A nanobody against an XRE-family regulator from Termititenax

The starting design was a 117-residue nanobody set against a largely helical face of its target, a helix-turn-helix transcriptional regulator of the XRE family from Termititenax. Nothing was tested at the bench: the structures and all changes in binding came from computation. Residues are numbered sequentially along each chain, without an antibody numbering scheme.

Target sequence: MLKTKKWDSAEHFRDEAEITDYLEYVFADSDPKLIARAIGDVVRARGMLTAARHTGLTKAGLYRSLSESGDPKLSTITKVADFLGYRMAFLPKTKSGKRRQAKAA

Starting nanobody: DVQLVESGGGVVQPGGSLRLSCVASGYISSTLNMGWYRQAPGKEREKVAHILRSGSIAYADSAKGRFTISRDESKNTVYLQMNSLRPEDTAAYYCRALARDTLRFYWGQGTLVTVSS

Modelled complex:
């Protein structure tokens, strides 16, 4: 398409704070397809070749697994999280206004 | 497409208060993950606060205890109440929203806040 530009979030990150913010916004909705895509966006922004070297995975495998149609293995996610400078954790899930709701309960 | 329009900026004395408004169109604001950001002259843009679709709220350290983010669904508006303003709060303030279906961020045009005596 001569006019149509496909949106690519990877082209818009300015710094680490924006990347963290993007992931936080996307993870909040708990949608695995969007989460995989968002991780892939950040990996592409940091450099797919560098990510492949760090994780020991192929570029093609990273592209495929970290897409909206992908189903990344847990081992892929942990290696990518390490590459991105994140640590995986389970956080208690909360409802809207959790601090206020927790006091009311 | 989401359109975001900020208002409520102005010139205030140190210690003063302002309420910024961000009116969303094209989406219902409660279906968006939204936040307030600012950029002071010569500095990088920084997050001030966010209010997520879940209702979860977070503040930057510089804003905690002084600023309050809130949402009014009936007006499709997100607010930033800024109290105890300081000269270092002088900046252009921007509203930002993430549309979850496209993972696209949208920005408003900004509203200027000047804190000086």
């Amino acid at each position: 398409m001569l006019k149509t530009k496909k949106w690519d979030s990877a082209e818009h990150f300015r710094d680490e704070a924006e990347i963290t913010d993007y992931l936080e916004y996307v993870f909040a909705d708990s949608d695995p397809k969007l989460i995989a895509r968002a991780i892939g966006d950040v990996v592409r922004a940091r450099g797919m070749l560098t990510a492949a070297r760090h994780t020991g995975l192929t570029k093609a495998g990273l592209y495929r697994s970290l897409s909206e149609s992908g189903d990344p293995k847990l081992s892929t996610i942990t290696k990518v999280a390490d590459f991105l400078g994140y640590r995986m954790a389970f956080l208690p899930k909360t409802k809207s206004g959790k601090r206020r709701q927790a006091k009311a309960a | 497409d989401v359109q975001l329009v900020e208002s409520g900026g102005g010139v205030v004395q140190p210690g003063g208060s302002l309420r910024l408004s961000c009116v969303a169109s094209g989406y219902i604001s409660s279906t968006l993950n939204m936040g307030w950001y600012r950029q002071a002259p010569g500095k990088e843009r920084e997050k001030v606060a966010h209010i997520l679709r879940s209702g979860s709220i977070a503040y930057a350290d510089s804003a905690k205890g002084r600023f309050t983010i809130s949402r009014d669904e009936s007006k499709n508006t997100v607010y930033l109440q800024m109290n105890s303003l300081r000269p270092e709060d002088t900046a252009a303030y921007y509203c930002r929203a993430l549309a979850r279906d496209t993972l696209r961020f949208y920005w408003g045009q900004g509203t200027l806040v000047t804190v000086s005596s």

The binder's CDR3 lay across a hydrophobic patch, with Leu98 and Phe105 against target Tyr22 and Tyr25, and Leu103 among target Tyr22, Val26, Leu34, Arg37 and Ala38. Binder Asn33, Tyr37, His50 and Leu52 also gathered around target Tyr25. Salt bridges ran from binder Lys47, Arg53, Arg96 and Arg100 to an acidic border formed by target Asp21, Glu24, Asp29 and Asp31.

1. R53S was predicted to bind about as tightly as the starting design, which remained the running best. In CDR2, Arg53 had lain against target Asp29 and formed a salt bridge with it, whereas serine only grazed it. The pose shifted, and binder Leu103 lost its backbone hydrogen bond to target Ser9. The salt bridge seemed dispensable, perhaps because binder Arg100 also paired with that aspartate.

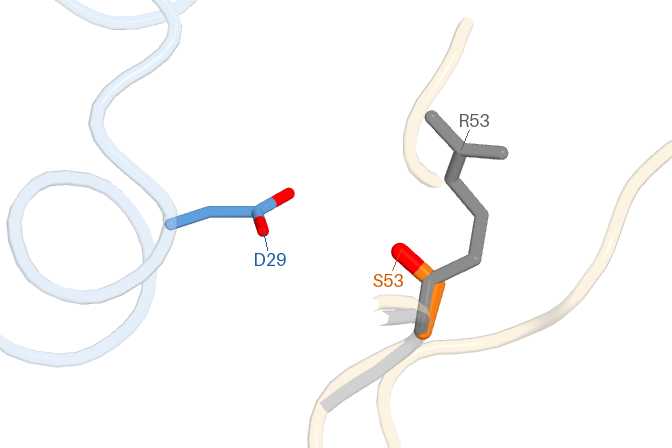
R53S beside target Asp29, with the old binder laid onto the new pose; in the close-ups the old side chain is gray, the new one orange and target residues blue. Throughout, dashed lines are the polar contacts of just the one model drawn; only those that persist from model to model count as bonds in the text.

2. H50N + S54Q + F105K was expected to be a much weaker binder and was dropped. His50 in CDR2 had rested on target Glu24 and Tyr25, Phe105 in CDR3 on target Tyr22 and Tyr25, and Ser54 had no regular partner. The variant could not be placed with confidence, so its contacts were unknown. Removing two rings from around the target's tyrosines was a plausible cause, though no single replacement could be blamed.

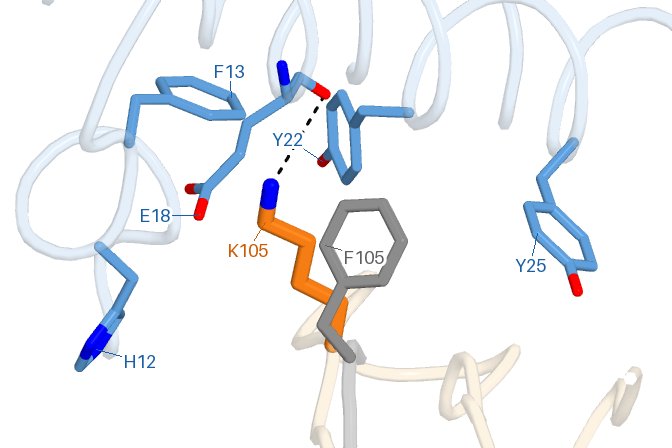
F105K with target His12, Phe13, Glu18, Tyr22 and Tyr25.

3. With L98G alone, the nanobody was predicted to bind far more weakly, and leucine stayed. This CDR3 side chain had sat against target Tyr22 and Tyr25, and without it no reliable pose emerged. Glycine offers nothing to cover those rings and also loosens the backbone, so the leucine's nonpolar bulk probably helped seat the loop.

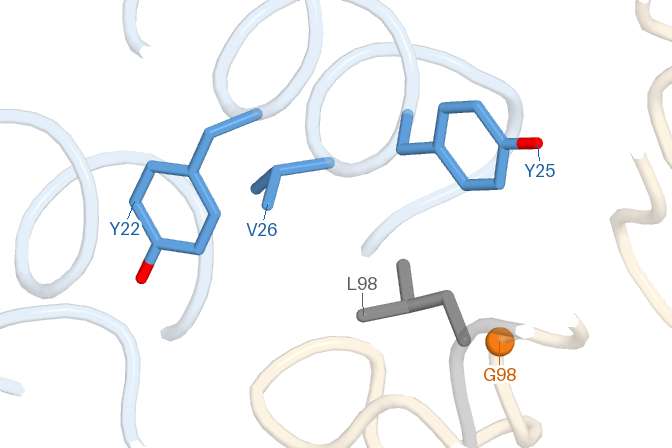
L98G with target Tyr22, Tyr25 and Val26.

4. R53S + S54N + A99G was predicted to bind more tightly and became the running best. In a shifted pose, Ser53 hydrogen-bonded to target Asp29 in place of the arginine's salt bridge. Asn54 reached target Ala28, where Ser54 had made no lasting contact, and binder Leu52 now met that alanine too. Binder Lys47 lost its salt bridge to target Glu24, and CDR3 position 99 had no consistent contact before or after. Since R53S alone had been neutral, the gain presumably needed at least one of the other replacements.

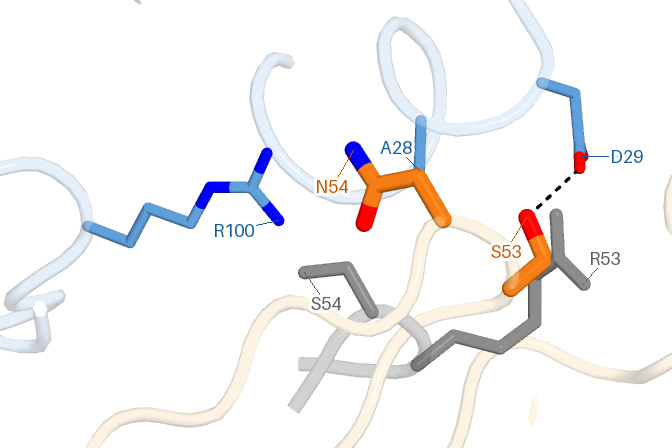
R53S + S54N with target Ala28, Asp29 and Arg100.

5. N54L gave what was expected to be a weaker binder, so Asn54 was retained. The asparagine had lain against target Ala28. With leucine the nanobody took a different pose, in which residue 54 made a backbone hydrogen bond to target Asp21 and leaned on the target's Arg100. A small polar residue may have suited this edge of the site better, although the changed pose made a local explanation uncertain.

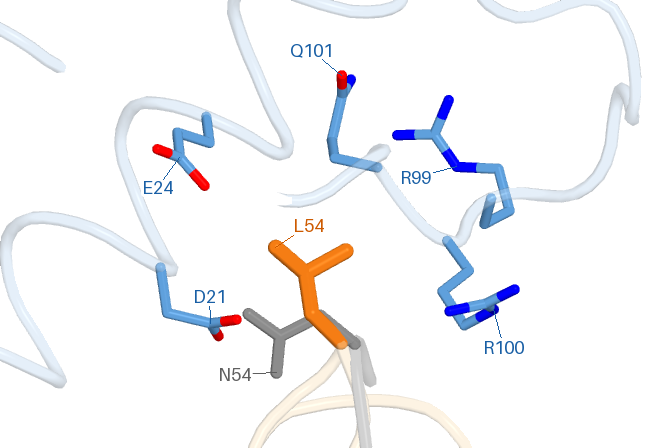
N54L with target Asp21, Glu24, Arg99, Arg100 and Gln101, the old binder laid onto the new pose.

6. G35Y + H50A + Y59Q was predicted to bind much more weakly than the running best and was set aside. Gly35 in CDR1 had made a backbone hydrogen bond to target Tyr25, while the new tyrosine only brushed target Glu18 and Asp21. Ala50 gave up the histidine's packing on target Tyr25, and position 59 stayed out of regular contact. The pose moved, costing binder Asn33 and Tyr37 hydrogen bonds despite some new CDR3 contacts. Adding bulk at one point and removing it at another may have spoiled the fit around target Tyr25.

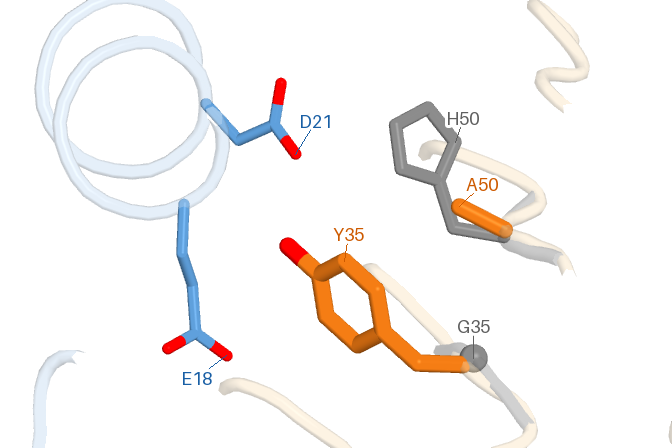
G35Y + H50A with target Glu18 and Asp21, the old binder laid onto the new pose.

7. Y59F left predicted binding essentially unchanged and was not adopted. Tyr59 in CDR2 had no steady partner, and phenylalanine came only just within reach of target Lys103. The hydroxyl apparently contributed little this far from the main interface.

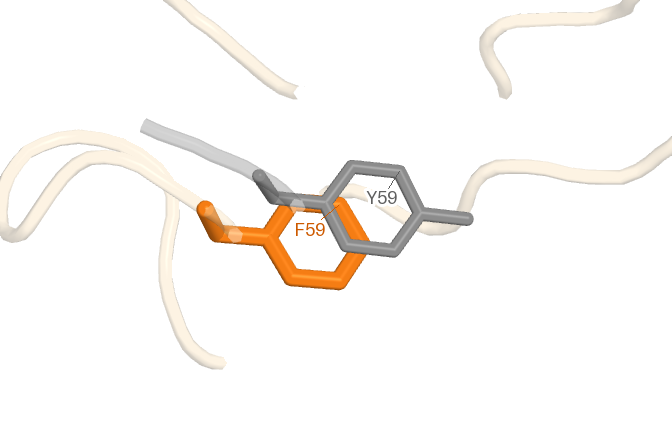
Y59F, with no target residue near enough to be drawn.

8. The S56E variant was expected to be neither a stronger nor a weaker binder, and the running best stood. Ser56 in CDR2 had skimmed the target's Arg100, whereas glutamate put a negative charge near target Glu24. Two CDR1 hydrogen bonds disappeared, binder Leu98 traded target Val26 for Tyr22, and binder Phe105 gained packing on target Asp21. These changes may have offset one another, or the position may have been exposed enough to tolerate the repulsion.

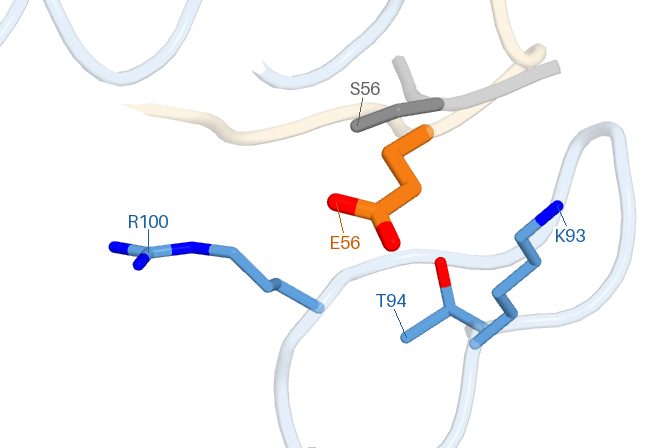
S56E with target Lys93, Thr94 and Arg100.

9. R96T + D101L + R104H, all in CDR3, was predicted to bind far more weakly and went no further. Threonine lost the salt bridge from Arg96 to target Asp21, and His104 kept only a glancing contact with target Trp7, on which the arginine had lain. Position 101 was marginal with either side chain. Binder Asn33, Asn54 and Leu103 each lost a contact as well. Removing two arginines beside an acidic surface was a likely cost, but the three replacements were not separated.

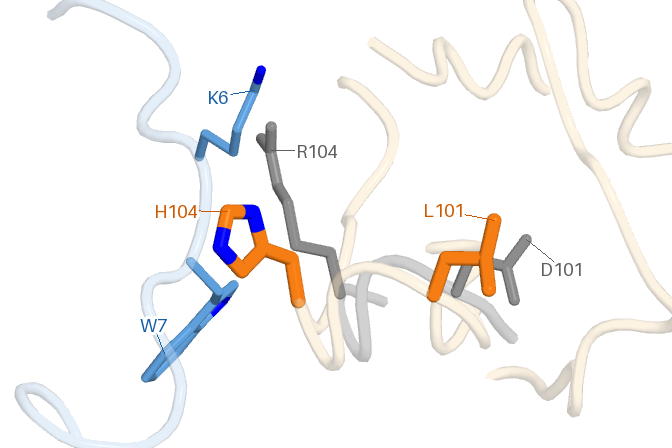
D101L + R104H with target Lys6 and Trp7.

10. L98E was expected to be a much weaker binder, and leucine was again kept. In the running best, Leu98 touched target Tyr25 and Val26. Glutamate still lay against target Tyr22 and Tyr25, but the pose shifted and CDR1 lost hydrogen bonds to target Tyr25 and Asp29. New contacts from binder Lys47 and Phe105 did not compensate. Together with the glycine result, this suggested a need for hydrophobic bulk, since a carboxylate is costly to bury against aromatic rings.

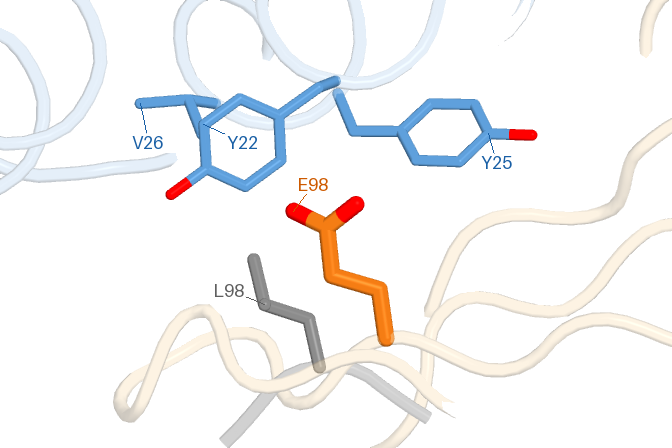
L98E with target Tyr22, Tyr25 and Val26.

11. For M34F + L52N + S56G, predicted binding was far weaker, and the set was discarded. Leu52 in CDR2 had covered target Glu24, Tyr25 and Ala28, while asparagine scarcely reached the alanine. Gly56 lost the serine's faint contact with the target's Arg100. In CDR1, Phe34 made a backbone hydrogen bond to target Tyr25, which methionine had only grazed, but binder Tyr37 lost its own bond to that residue as the pose shifted. The lost leucine packing was the most visible suspect, though it was not tested alone.

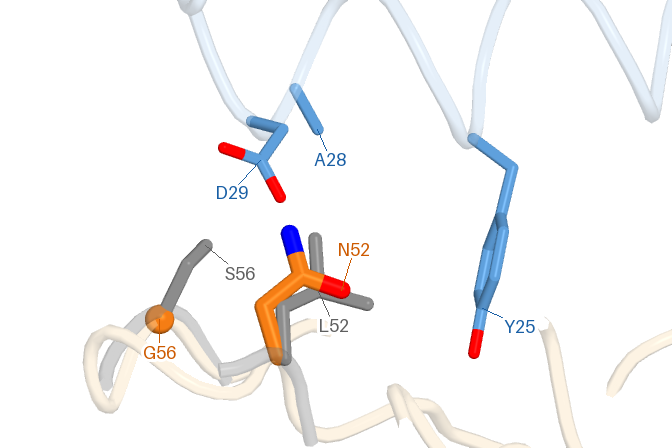
L52N + S56G with target Tyr25, Ala28 and Asp29, the old binder laid onto the new pose.

12. N33G was expected to be a stronger binder and took over as the running best. Asn33 in CDR1 had lain on target Tyr25 and hydrogen-bonded to its backbone and to target Asp29, while glycine made hardly any contact. The pose shifted, however, and neighboring binder Leu32 settled onto target Tyr25, Val26 and Asp29. Binder Gly35 and Tyr37 lost hydrogen bonds to target Tyr25, and Leu98 left target Val26. Removing the side chain apparently let the loop exchange polar contacts for more favorable leucine packing.

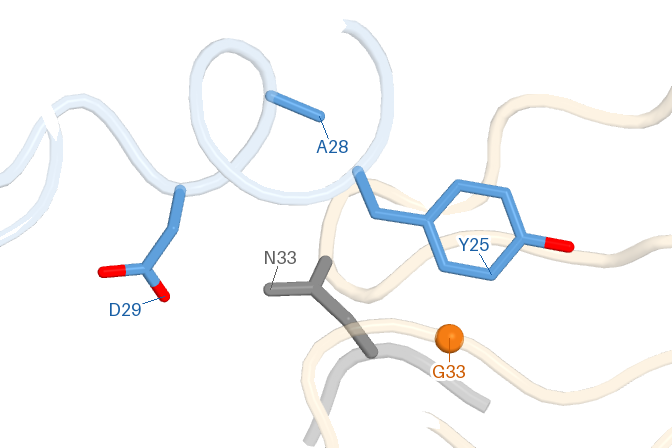
N33G with target Tyr25, Ala28 and Asp29.

13. L103T was predicted to bind more weakly than this new running best, so Leu103 remained in CDR3. Threonine preserved the backbone hydrogen bond to target Ser9 and the packing on target Tyr22 and Arg37, and even added a hydrogen bond to that arginine. It no longer reached target Leu34, and binder Arg100 lost both that leucine and its salt bridge to target Asp31. Binder Leu32 also slipped off target Val26. A shorter, polar side chain probably filled this hydrophobic pocket less well.

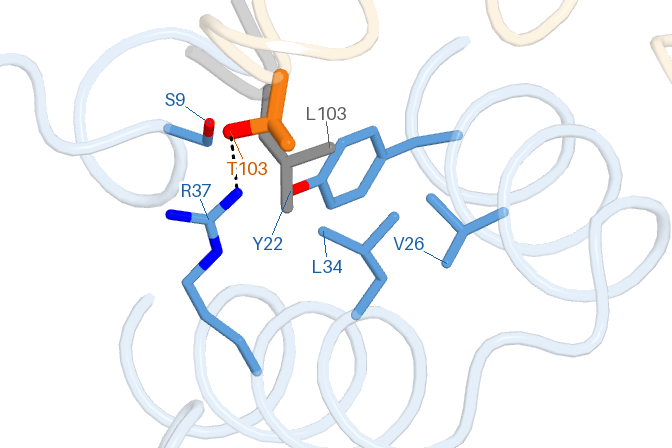
L103T with target Ser9, Tyr22, Val26, Leu34 and Arg37.

14. G33N + T102I + R104N was expected to be a far weaker binder and was not carried forward. Restoring Asn33 brought back the earlier hydrogen bonds to target Tyr25 and Asp29 and removed binder Leu32's packing, consistent with the two arrangements competing. In CDR3, Ile102 lacked the threonine's backbone hydrogen bond to target Arg37, and Asn104 lost hold of target Trp7. The reversal probably accounted for part of the loss, with the CDR3 changes plausibly adding to it.

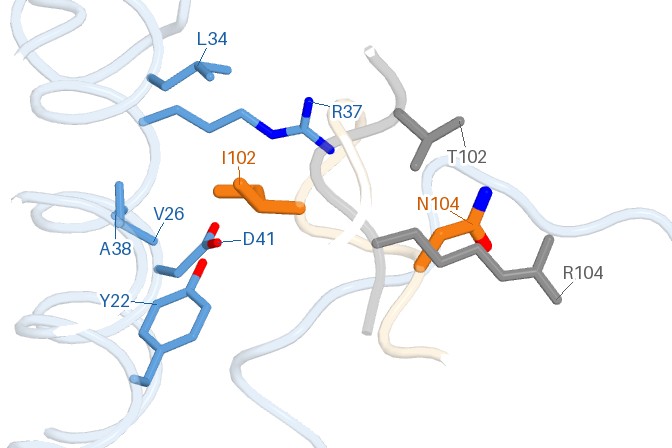
T102I + R104N with target Tyr22, Val26, Leu34, Arg37, Ala38 and Asp41, the old binder laid onto the new pose.

15. The combination G55L + R100S + R104F was predicted to bind much more weakly, leaving the running best in place. Binder Arg100 had bridged target Asp29 and Asp31 and lain on target Leu34, whereas serine kept only a trace of the last contact. Phe104 maintained packing on target Trp7 and added Asp8, and Leu55 in CDR2 brushed target Lys95 and Ser96, which glycine had not reached. The pose shifted, and binder Arg96 lost its salt bridge to target Glu18. The missing charge pairs offered a reasonable explanation, though none of the replacements was isolated.

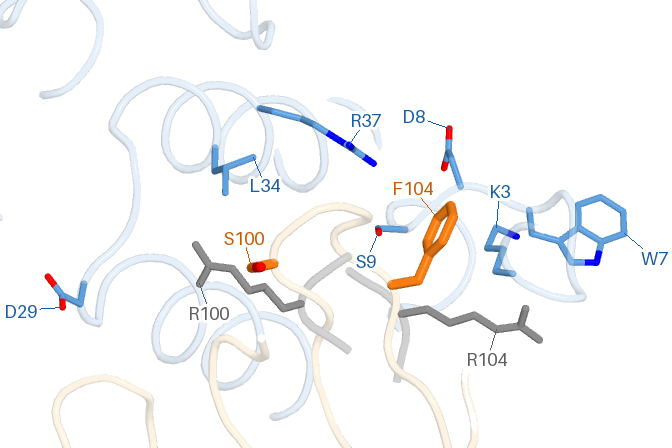
R100S + R104F with target Lys3, Trp7, Asp8, Ser9, Asp29, Leu34 and Arg37.

16. G55V + L103W + R104K was expected to be a much weaker binder and was dropped. Val55, like glycine, had no steady contact, and Lys104 lay on target Trp7 as arginine had. Trp103 kept the leucine's contacts, added target Val26 and Ala38, and made a further backbone hydrogen bond to target Trp7. Yet the pose shifted, binder His50 and Arg96 lost hydrogen bonds to target Tyr25, and Arg96 parted from target Glu18. The larger ring may have displaced the nanobody, but the local contacts did not explain so large a loss.

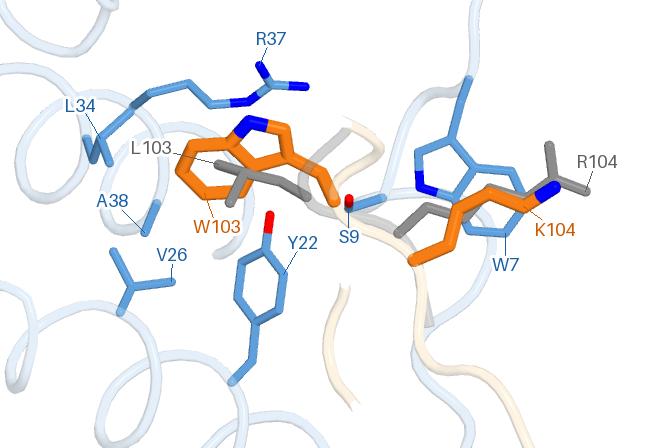
L103W + R104K with target Trp7, Ser9, Tyr22, Val26, Leu34, Arg37 and Ala38.

The best design overall came from trial 12 and carried N33G + R53S + S54N + A99G. It was predicted to bind far more tightly than the start, with moderate confidence in its modelled interface.

Final nanobody: DVQLVESGGGVVQPGGSLRLSCVASGYISSTLGMGWYRQAPGKEREKVAHILSNGSIAYADSAKGRFTISRDESKNTVYLQMNSLRPEDTAAYYCRALGRDTLRFYWGQGTLVTVSS

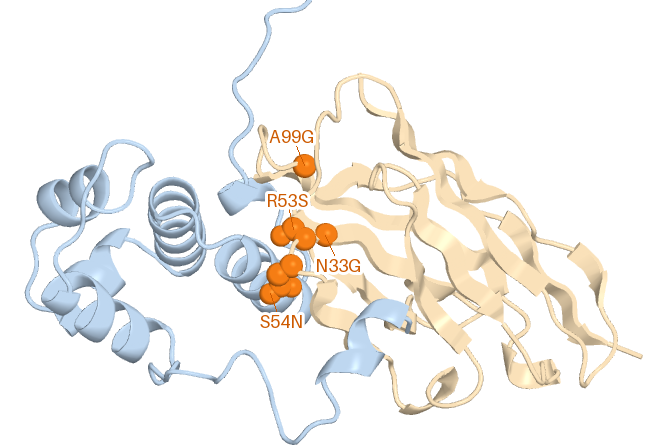
The whole final complex, with the target pale blue, the binder pale orange and the side chains that differ from the start as orange spheres.

The predictions favored a binder that covered target Tyr22, Tyr25, Val26 and Leu34 with well-fitted hydrophobic side chains. The clearest evidence was for leucine at binder positions 98 and 103, and for glycine at 33, which appeared to let Leu32 join the interface. Binder His50, Leu52 and Phe105 completed the packing around the tyrosines, and small polar residues at 53 and 54 suited the edge near target Ala28 and Asp29. Around this core, the favored design placed Arg96 against target Glu18 and Asp21, its own Arg100 against target Asp29 and Asp31, and Arg104 on target Trp7. These arginines, like His50, Leu52 and Phe105, were only replaced in groups, so their individual worth was less certain. Binder positions 56 and 59 tolerated the single replacements tried. The predictions argued against emptying position 98 or making it acidic, putting a short polar residue at 103 or leucine at 54, and pursuing extra hydrogen bonds at the expense of hydrophobic fit.